The target was holo-[acyl-carrier-protein] synthase from Cyberlindnera fabianii.

Target sequence: MTVLGIGCDVLKISRIASLVTKHGLGSPFLTRFGHRVLHKSELPTYQQLQDSKDLDGVVRHLSGSWALKEAVYKTLDDSVQEKFRFNEWARGSTSRGRPTILSEIYQQHHPNEEFLASISHDGGILMATVVRQLKKT

Starting nanobody, numbered sequentially along the chain: QVQLQESGGGLVQSGGSLRLSCAASRNSRHIKPNGWYRQAPGNQRELVASIITEEVIVYVDSVKGRFTISRDIAENTVYLQMNSLNPEDTAVYYCKGYNDRWGSVDSYWGKGTQVTVSS

Here is the predicted structure of the unmutated complex.
Amino acid sequence: MTVLGIGCDVLKISRIASLVTKHGLGSPFLTRFGHRVLHKSELPTYQQLQDSKDLDGVVRHLSGSWALKEAVYKTLDDSVQEKFRFNEWARGSTSRGRPTILSEIYQQHHPNEEFLASISHDGGILMATVVRQLKKT
Amino acid sequence: QVQLQESGGGLVQSGGSLRLSCAASRNSRHIKPNGWYRQAPGNQRELVASIITEEVIVYVDSVKGRFTISRDIAENTVYLQMNSLNPEDTAVYYCKGYNDRWGSVDSYWGKGTQVTVSS
């Protein structure tokens, strides 16, 4: 098992909550913001949360994806970091709810690597941790 | 089966008070109730109050000063104290929770409890 990089990010959820409440659900701003931060696979959930008026769901969806992608960024080599785009990385989950993170483009060029991810929060602080490592043989 | 259970609804006269409670079932401890929504007949469901974080609590304008949301972390229960009720508050009130396991974004909704305010 070879670890190639470790990254973490700490995010104050109130920062995202303030952004969402300032502009309001369904606003053009939140649409553009979502398209910058979220992978196309994450957008249906984002839209559903907004349509159902699930304010804290929107805040948590954005906060988790943002922090996780910041953590991923910190695991990457400098040359990959220079071309990093949040919306090229897809946050998902396993059947048991564990977060996953992957870029189709990155995987195409680095097929022997994998990412492990974890997210936790308490007291309005969210932390994401990501390990970039070689796949087991 | 039932992950969030509301209680405390009923019929009350205008000016009266009600206290709603919503608890996650013992089998769903990863679900954290944190908000209240309401839906009157013919309308969309809309936010009443939400504890987004301990620092960020949101109320719809029409209930500010009259309703108070609170949470008991140990009992995994969220409350809505509703004072100075008026007929416009008549609705089905839904508890909403989120899944805190692994940073999930799943939202969970209770079945709702009827609040009816008579003039």

All structures and changes in binding described here were computed, not measured.

## Mutant 1: position 98

Relative to the starting design, glutamate in place of the binder's Tyr98 was predicted to strongly disfavor complex formation. This CDR3 tyrosine had rested against Arg60 on a target helix. Glutamate might have paired with that arginine, but the mutant could not be placed reliably on the target. Losing the ring, or adding negative charge near the target's Asp56, may have been responsible.

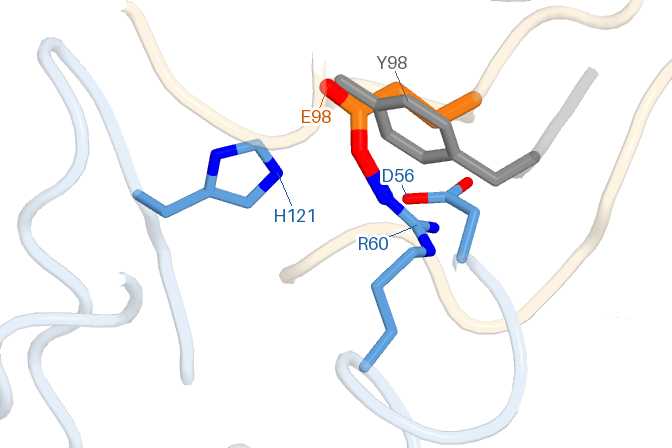
Glutamate in place of binder Tyr98, with the old side chain gray, the new one orange, and target Asp56, Arg60 and His121 blue. Throughout, dashed lines are the polar contacts of just the one model drawn; a bond that most other predictions lack is treated as absent in the text.

## Mutant 2: positions 34 and 55

With phenylalanine in place of Asn34 in CDR1 and threonine in place of Glu55 in CDR2, predicted binding went down. Phe34 merely lay against the target's Asp56, where asparagine had made a hydrogen bond. Thr55 gave up a salt bridge to the target's Lys12 and only grazed Ser14. The binder's framework Tyr37 shifted from target Lys53 to Asp56, and its Ser107 lost a hydrogen bond to target Asp54. Either edit could have contributed.

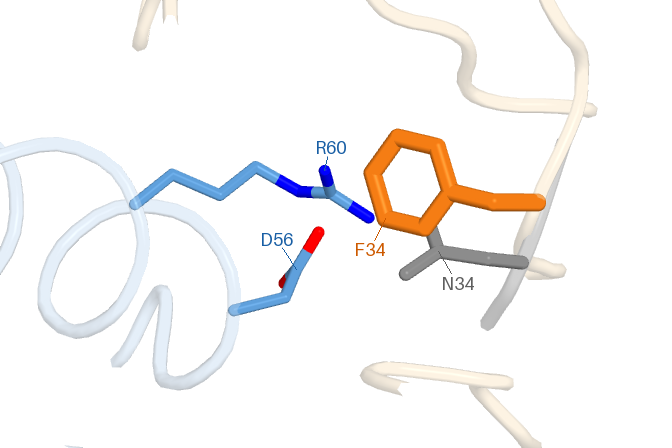
Phenylalanine in place of binder Asn34, with target Asp56 and Arg60.

## Mutant 3: position 34

Given tyrosine in place of Asn34, the binder was predicted to engage the target less well than the starting design did. Again a ring replaced the hydrogen bond to target Asp56, and the binder's Tyr37 and Ser107 let go of target Lys53 and Asp54. New packing against the target's His121 and Arg60 did not compensate. This single edit suggested that the carboxylate of Asp56 was better served by a compact hydrogen-bond donor.

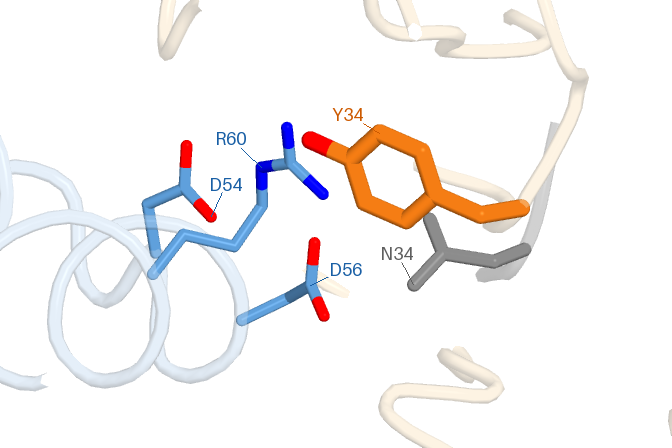
Tyrosine in place of binder Asn34, with target Asp54, Asp56 and Arg60.

## Mutant 4: positions 50 and 98

On this prediction, tyrosine in place of Ser50 and leucine in place of Tyr98 made binding much weaker. The binder's Ser50, in CDR2, had only brushed target Asp56, while Tyr98 had leaned on target Arg60. No dependable complex emerged, so crowding at position 50 could not be distinguished from loss of the ring at 98.

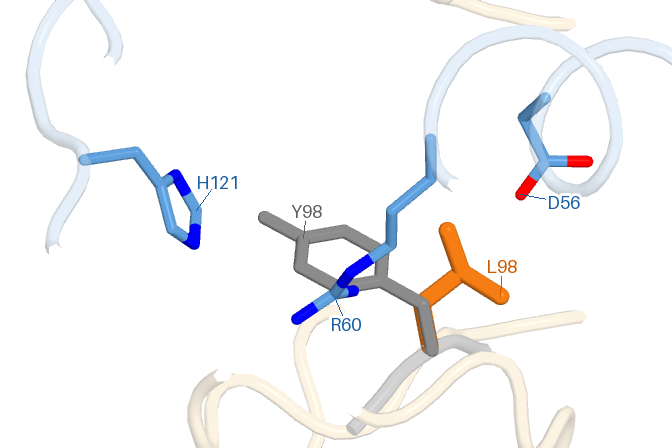
Leucine in place of binder Tyr98, with target Asp56, Arg60 and His121.

## Mutant 5: positions 50 and 104

When it came to lysine in place of Ser50 and phenylalanine in place of Ser104, modelled binding got much worse. The first serine had been at the fringe of target Asp56, and the second, in CDR3, had made no consistent contact. Both replacements were far bulkier and may not have fitted, but the binder's position was too uncertain to show this.

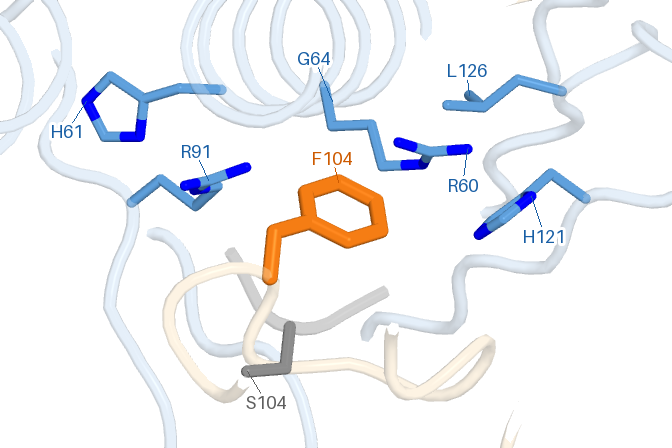
Phenylalanine in place of binder Ser104, with target Arg60, His61, Gly64, Arg91, His121 and Leu126.

## Mutant 6: positions 34 and 102

The mutant with threonine in place of Asn34 and tyrosine in place of Trp102 was predicted to bind better, and became the best design so far. Thr34 kept the hydrogen bond to target Asp56. In CDR3, tryptophan had hardly reached the target's Arg91 and Ile119, whereas Tyr102 made a backbone hydrogen bond to Arg91 and settled against the target strand residues Gly97, Arg98 and Pro99. The smaller ring may have fitted this surface better, though neither edit was tested alone.

Elsewhere, the binder's Tyr98 gained a hydrogen bond to target Asp54, and Glu55 packed against target Ser14. Its Tyr37 left target Lys53, and its Lys96 lost the salt bridge to target Asp56 while keeping one to Asp54.

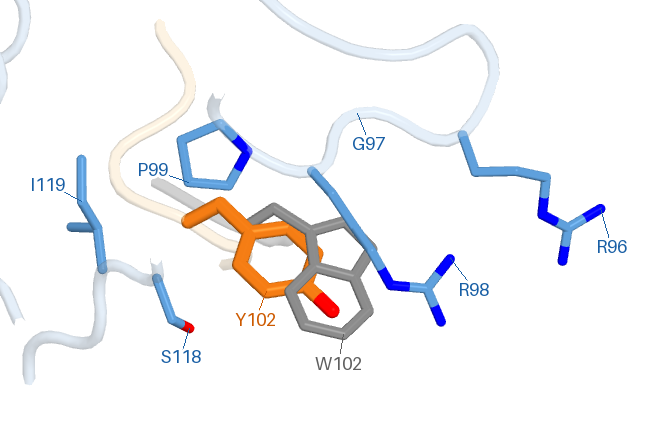
Tyrosine in place of binder Trp102, with target Arg96, Gly97, Arg98, Pro99, Ser118 and Ile119.

## Mutant 7: positions 100 and 102

Relative to the best design so far, tryptophan in place of Asp100 and lysine in place of Tyr102 were predicted to disfavor the complex heavily. The binder's Asp100 had hydrogen-bonded to target His121 through both backbone and side chain, and Tyr102 had covered target Gly97 to Pro99. The mutant found no convincing placement. Removing two neighboring CDR3 anchors plausibly explained that, and lysine may also have been unwelcome near the target's arginines.

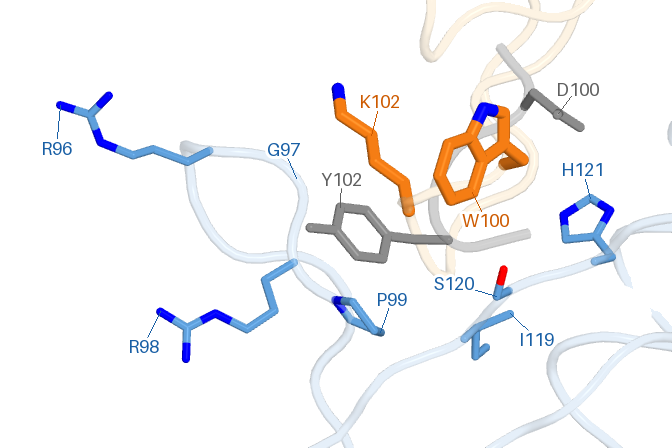
Lysine in place of binder Tyr102 and tryptophan in place of Asp100, with target Arg96 to Pro99 and Ile119 to His121.

## Mutant 8: positions 55 and 105

With threonine in place of Glu55 and serine in place of Val105, predicted binding fell sharply. Thr55 lost the salt bridge to target Lys12 and nearly all contact with Ser14. Val105, in CDR3, had nestled against the target's helical Leu49, Arg60 and His61, but the smaller, polar serine only skimmed Arg91. The binder shifted, gaining a hydrogen bond from Ser50 to target Asp56 while losing contacts with target Ala17 and Asp54. Lost nonpolar packing was a plausible cause, but could not be separated from the edit at 55.

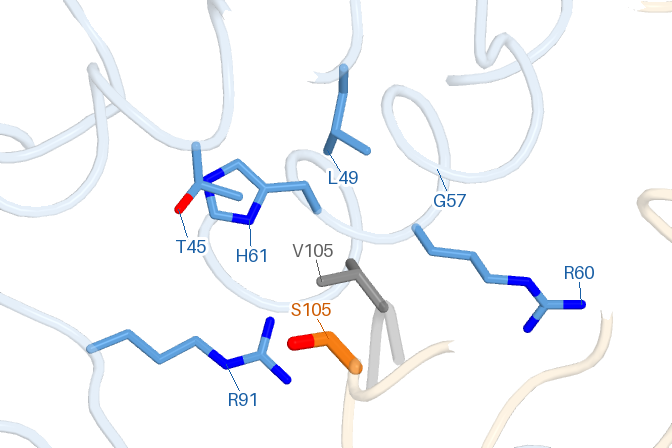
Serine in place of binder Val105, with target Thr45, Leu49, Gly57, Arg60, His61 and Arg91.

## Mutant 9: positions 96 and 103

Carrying glutamine in place of Lys96 and glutamate in place of Gly103, both in CDR3, the binder was predicted to engage the target far less well than the best design so far. Gln96 reduced the salt bridge with target Asp54 to a hydrogen bond, and the binder's Glu55 lost contact with target Ser14. Glu103 kept glycine's backbone bond to target Arg91, added a salt bridge to Arg60 and a hydrogen bond to His121, and packed against Ile119, His121 and Leu126.

These richer contacts did not explain the outcome. Losing lysine's charge may have been costly, as may burying a carboxylate among partly nonpolar neighbors.

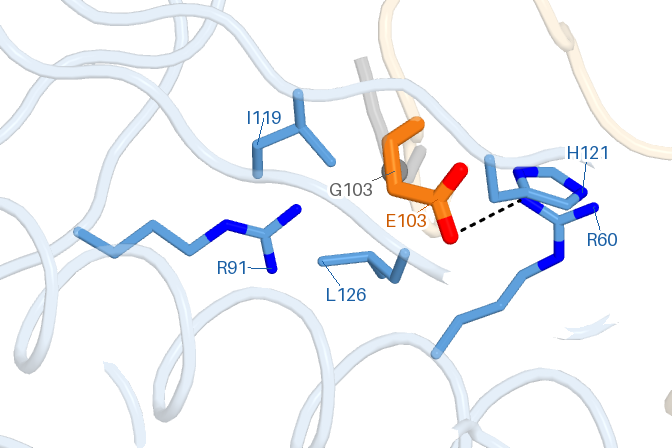
Glutamate in place of binder Gly103, with target Arg60, Arg91, Ile119, His121 and Leu126.

## Mutant 10: positions 96 and 102

By this prediction, asparagine in place of Lys96 and glutamine in place of Tyr102 weakened binding greatly. The edits removed both the charge that had paired with target Asp54 and the ring that had lain on target Gly97 to Pro99. Neutral amides presumably could not fill those roles, but without a trustworthy complex the loss could not be apportioned.

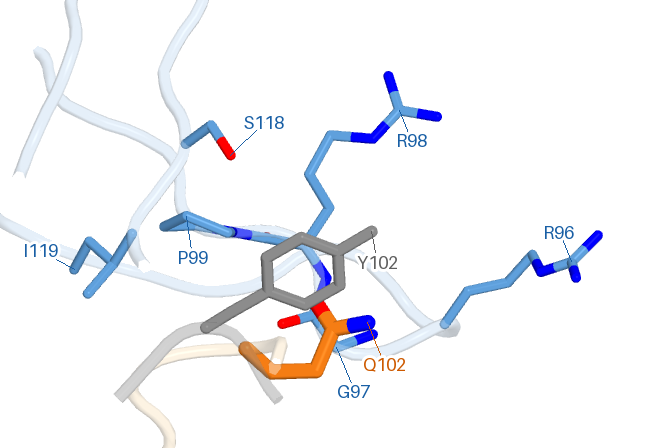
Glutamine in place of binder Tyr102, with target Arg96, Gly97, Arg98, Pro99, Ser118 and Ile119.

## Mutant 11: position 103

As for phenylalanine in place of Gly103, modelled binding got better, and this mutant became the best design so far. The backbone bond to target Arg91 remained, while the ring reached the target's helical Ile13, Arg60 and Ser63 and its strand residues Ile119, His121 and Leu126. The binder's Asp100 gained a salt bridge to target Arg60 and traded its backbone bond to His121 for packing, and Tyr102 reached target Ile119.

This edit stood alone, so the gain belonged to it. The ring probably filled a largely nonpolar pocket that glycine had left empty, and without the charge that glutamate had brought there.

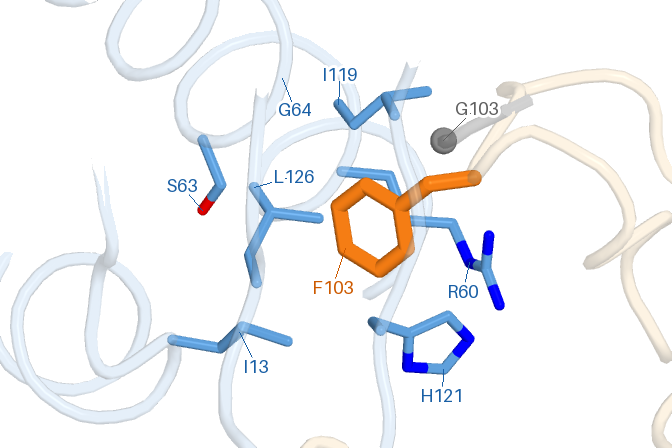
Phenylalanine in place of binder Gly103, with target Ile13, Arg60, Ser63, Gly64, Ile119, His121 and Leu126.

## Mutant 12: position 99

The mutant with aspartate in place of Asn99 showed essentially no predicted gain or loss, and was not kept. Both side chains at this CDR3 position made only glancing contact with target Arg60, and the added charge formed no salt bridge.

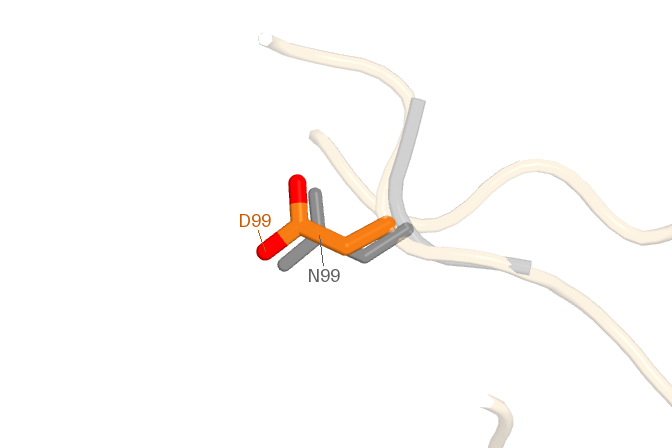
Aspartate in place of binder Asn99, with no target residue close enough to be drawn.

## Mutant 13: positions 55 and 56

Relative to the best design so far, aspartate in place of Glu55 and phenylalanine in place of Val56 were predicted to favor complex formation, and both CDR2 edits were carried forward. The shorter Asp55 lost the salt bridge to target Lys12 and the hydrogen bond to Ser14. Phe56, however, extended valine's contacts with target Ser14 and Ala17 along the helix to Ser18 and Thr21. The binder's Thr53 packed against target Gly124, while Phe103 drew away from target Ser63.

Broader coverage of the helix may have outweighed the lost polar contacts, although the edits were not separated. The Lys12 salt bridge was evidently dispensable in this combination.

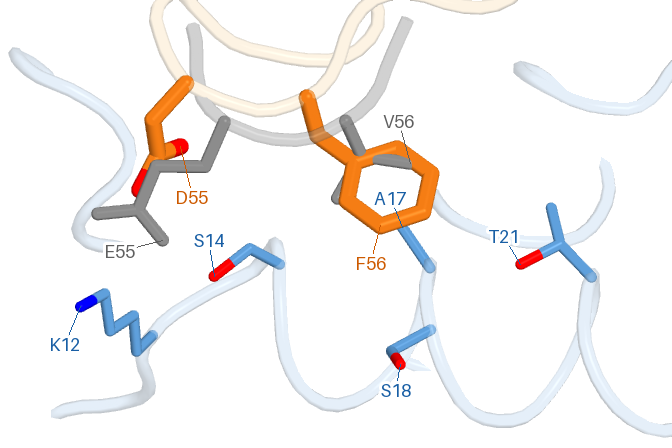
Phenylalanine in place of binder Val56 and aspartate in place of Glu55, with target Lys12, Ser14, Ala17, Ser18 and Thr21.

## Mutant 14: positions 103 and 105

With arginine in place of Phe103 and glutamate in place of Val105, predicted binding dropped steeply. Arg103 abandoned phenylalanine's pocket to touch target Gly97 and hydrogen-bond to the backbone of Thr94. Glu105 stayed on target His61 and paired with Arg91, but lost Leu49 and Arg60. The binder moved, and its Lys96 regained target Asp56 while coming close to the like-charged Arg60. Its Tyr98 lost contact with target Asp54 and Asp56. The new ion pairs apparently could not replace two nonpolar anchors.

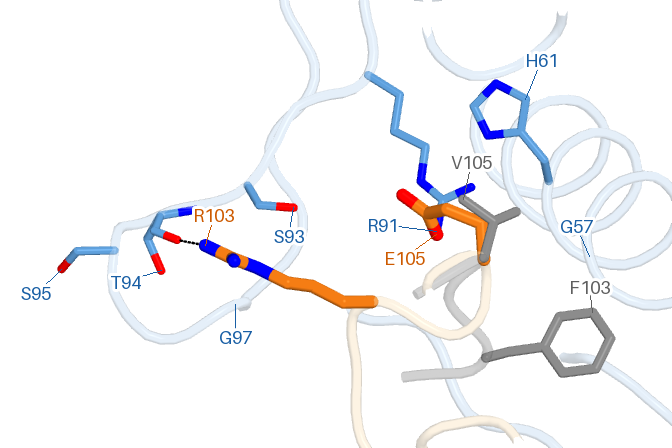
Arginine in place of binder Phe103 and glutamate in place of Val105, with the old binder overlaid on the new pose beside target Gly57, His61, Arg91, Ser93 to Ser95 and Gly97.

## Mutant 15: position 99

With aspartate in place of Asn99, now alongside Asp55 and Phe56, the target was predicted to be engaged about as well as by the best design so far. Position 99 again stayed at the edge of target Arg60, and asparagine was retained.

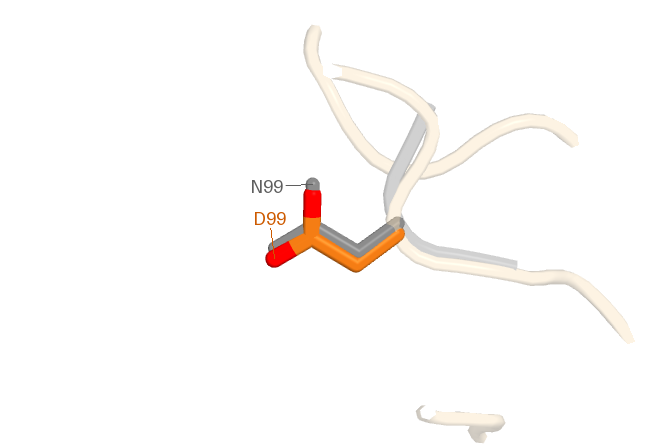
Aspartate in place of binder Asn99, with no target residue near enough to appear.

## Mutant 16: positions 54 and 99

On this prediction, proline in place of Glu54 and aspartate in place of Asn99 made binding little different. In CDR2, Pro54 touched target Gly123, where glutamate had had no lasting contact. Asp99 remained marginal to target Arg60, and the binder's Phe103 regained target Ser63. These small additions brought no evident benefit, and neither edit was kept.

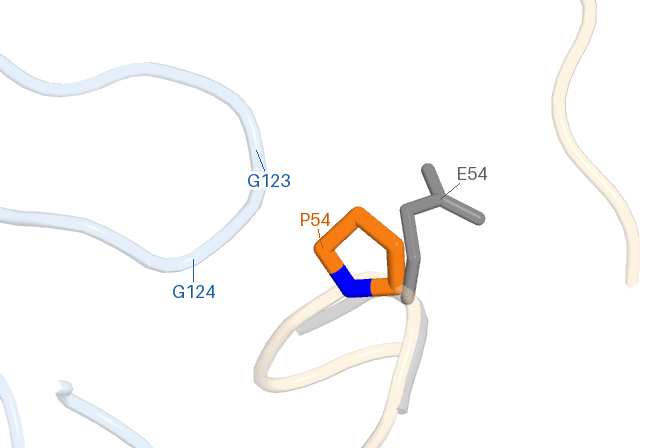
Proline in place of binder Glu54, with target Gly123 and Gly124.

## What the predictions favored

The best design overall was mutant 13, carrying Thr34, Asp55, Phe56, Tyr102 and Phe103. It was predicted to bind far better than the starting nanobody, with a confidently modelled interface.

Final sequence: QVQLQESGGGLVQSGGSLRLSCAASRNSRHIKPTGWYRQAPGNQRELVASIITEDFIVYVDSVKGRFTISRDIAENTVYLQMNSLNPEDTAVYYCKGYNDRYFSVDSYWGKGTQVTVSS

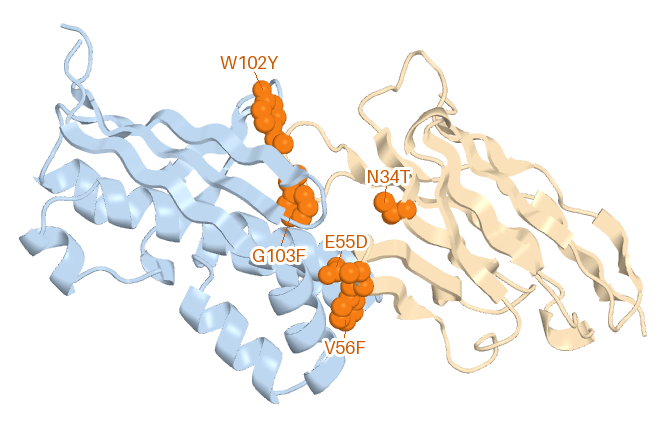
The whole final complex, with the target pale blue, the binder pale orange and the side chains that differ from the start as orange spheres.

The predictions favored aromatic and nonpolar packing, led by CDR3. The clearest evidence was for the binder's Phe103, among target Ile13, Arg60, Ile119, His121 and Leu126. Also favored, though only within paired edits, were Tyr102 on target Gly97 to Pro99 and Phe56 along the target helix from Ser14 to Thr21. The binder's Val105 covered target Leu49, Arg60 and His61, while its Ile52 and Val58 rested on target Leu55.

Around the target's Asp54, Asp56 and Arg60, the predictions favored specific polar partners from the binder: a small donor at 34 for Asp56, lysine at 96 for Asp54, tyrosine at 98 spanning all three, and aspartate at 100 for Arg60 and His121. The tested edits at binder positions 54 and 99 mattered little.

The predictions argued against rings at binder position 34 and against replacing Tyr98. With less certainty, because the edits came in pairs, they disfavored bulk at 50 or 104, removal of the charge at 96, and the charged or small polar replacements tried at 102, 103 and 105, even those that formed new salt bridges.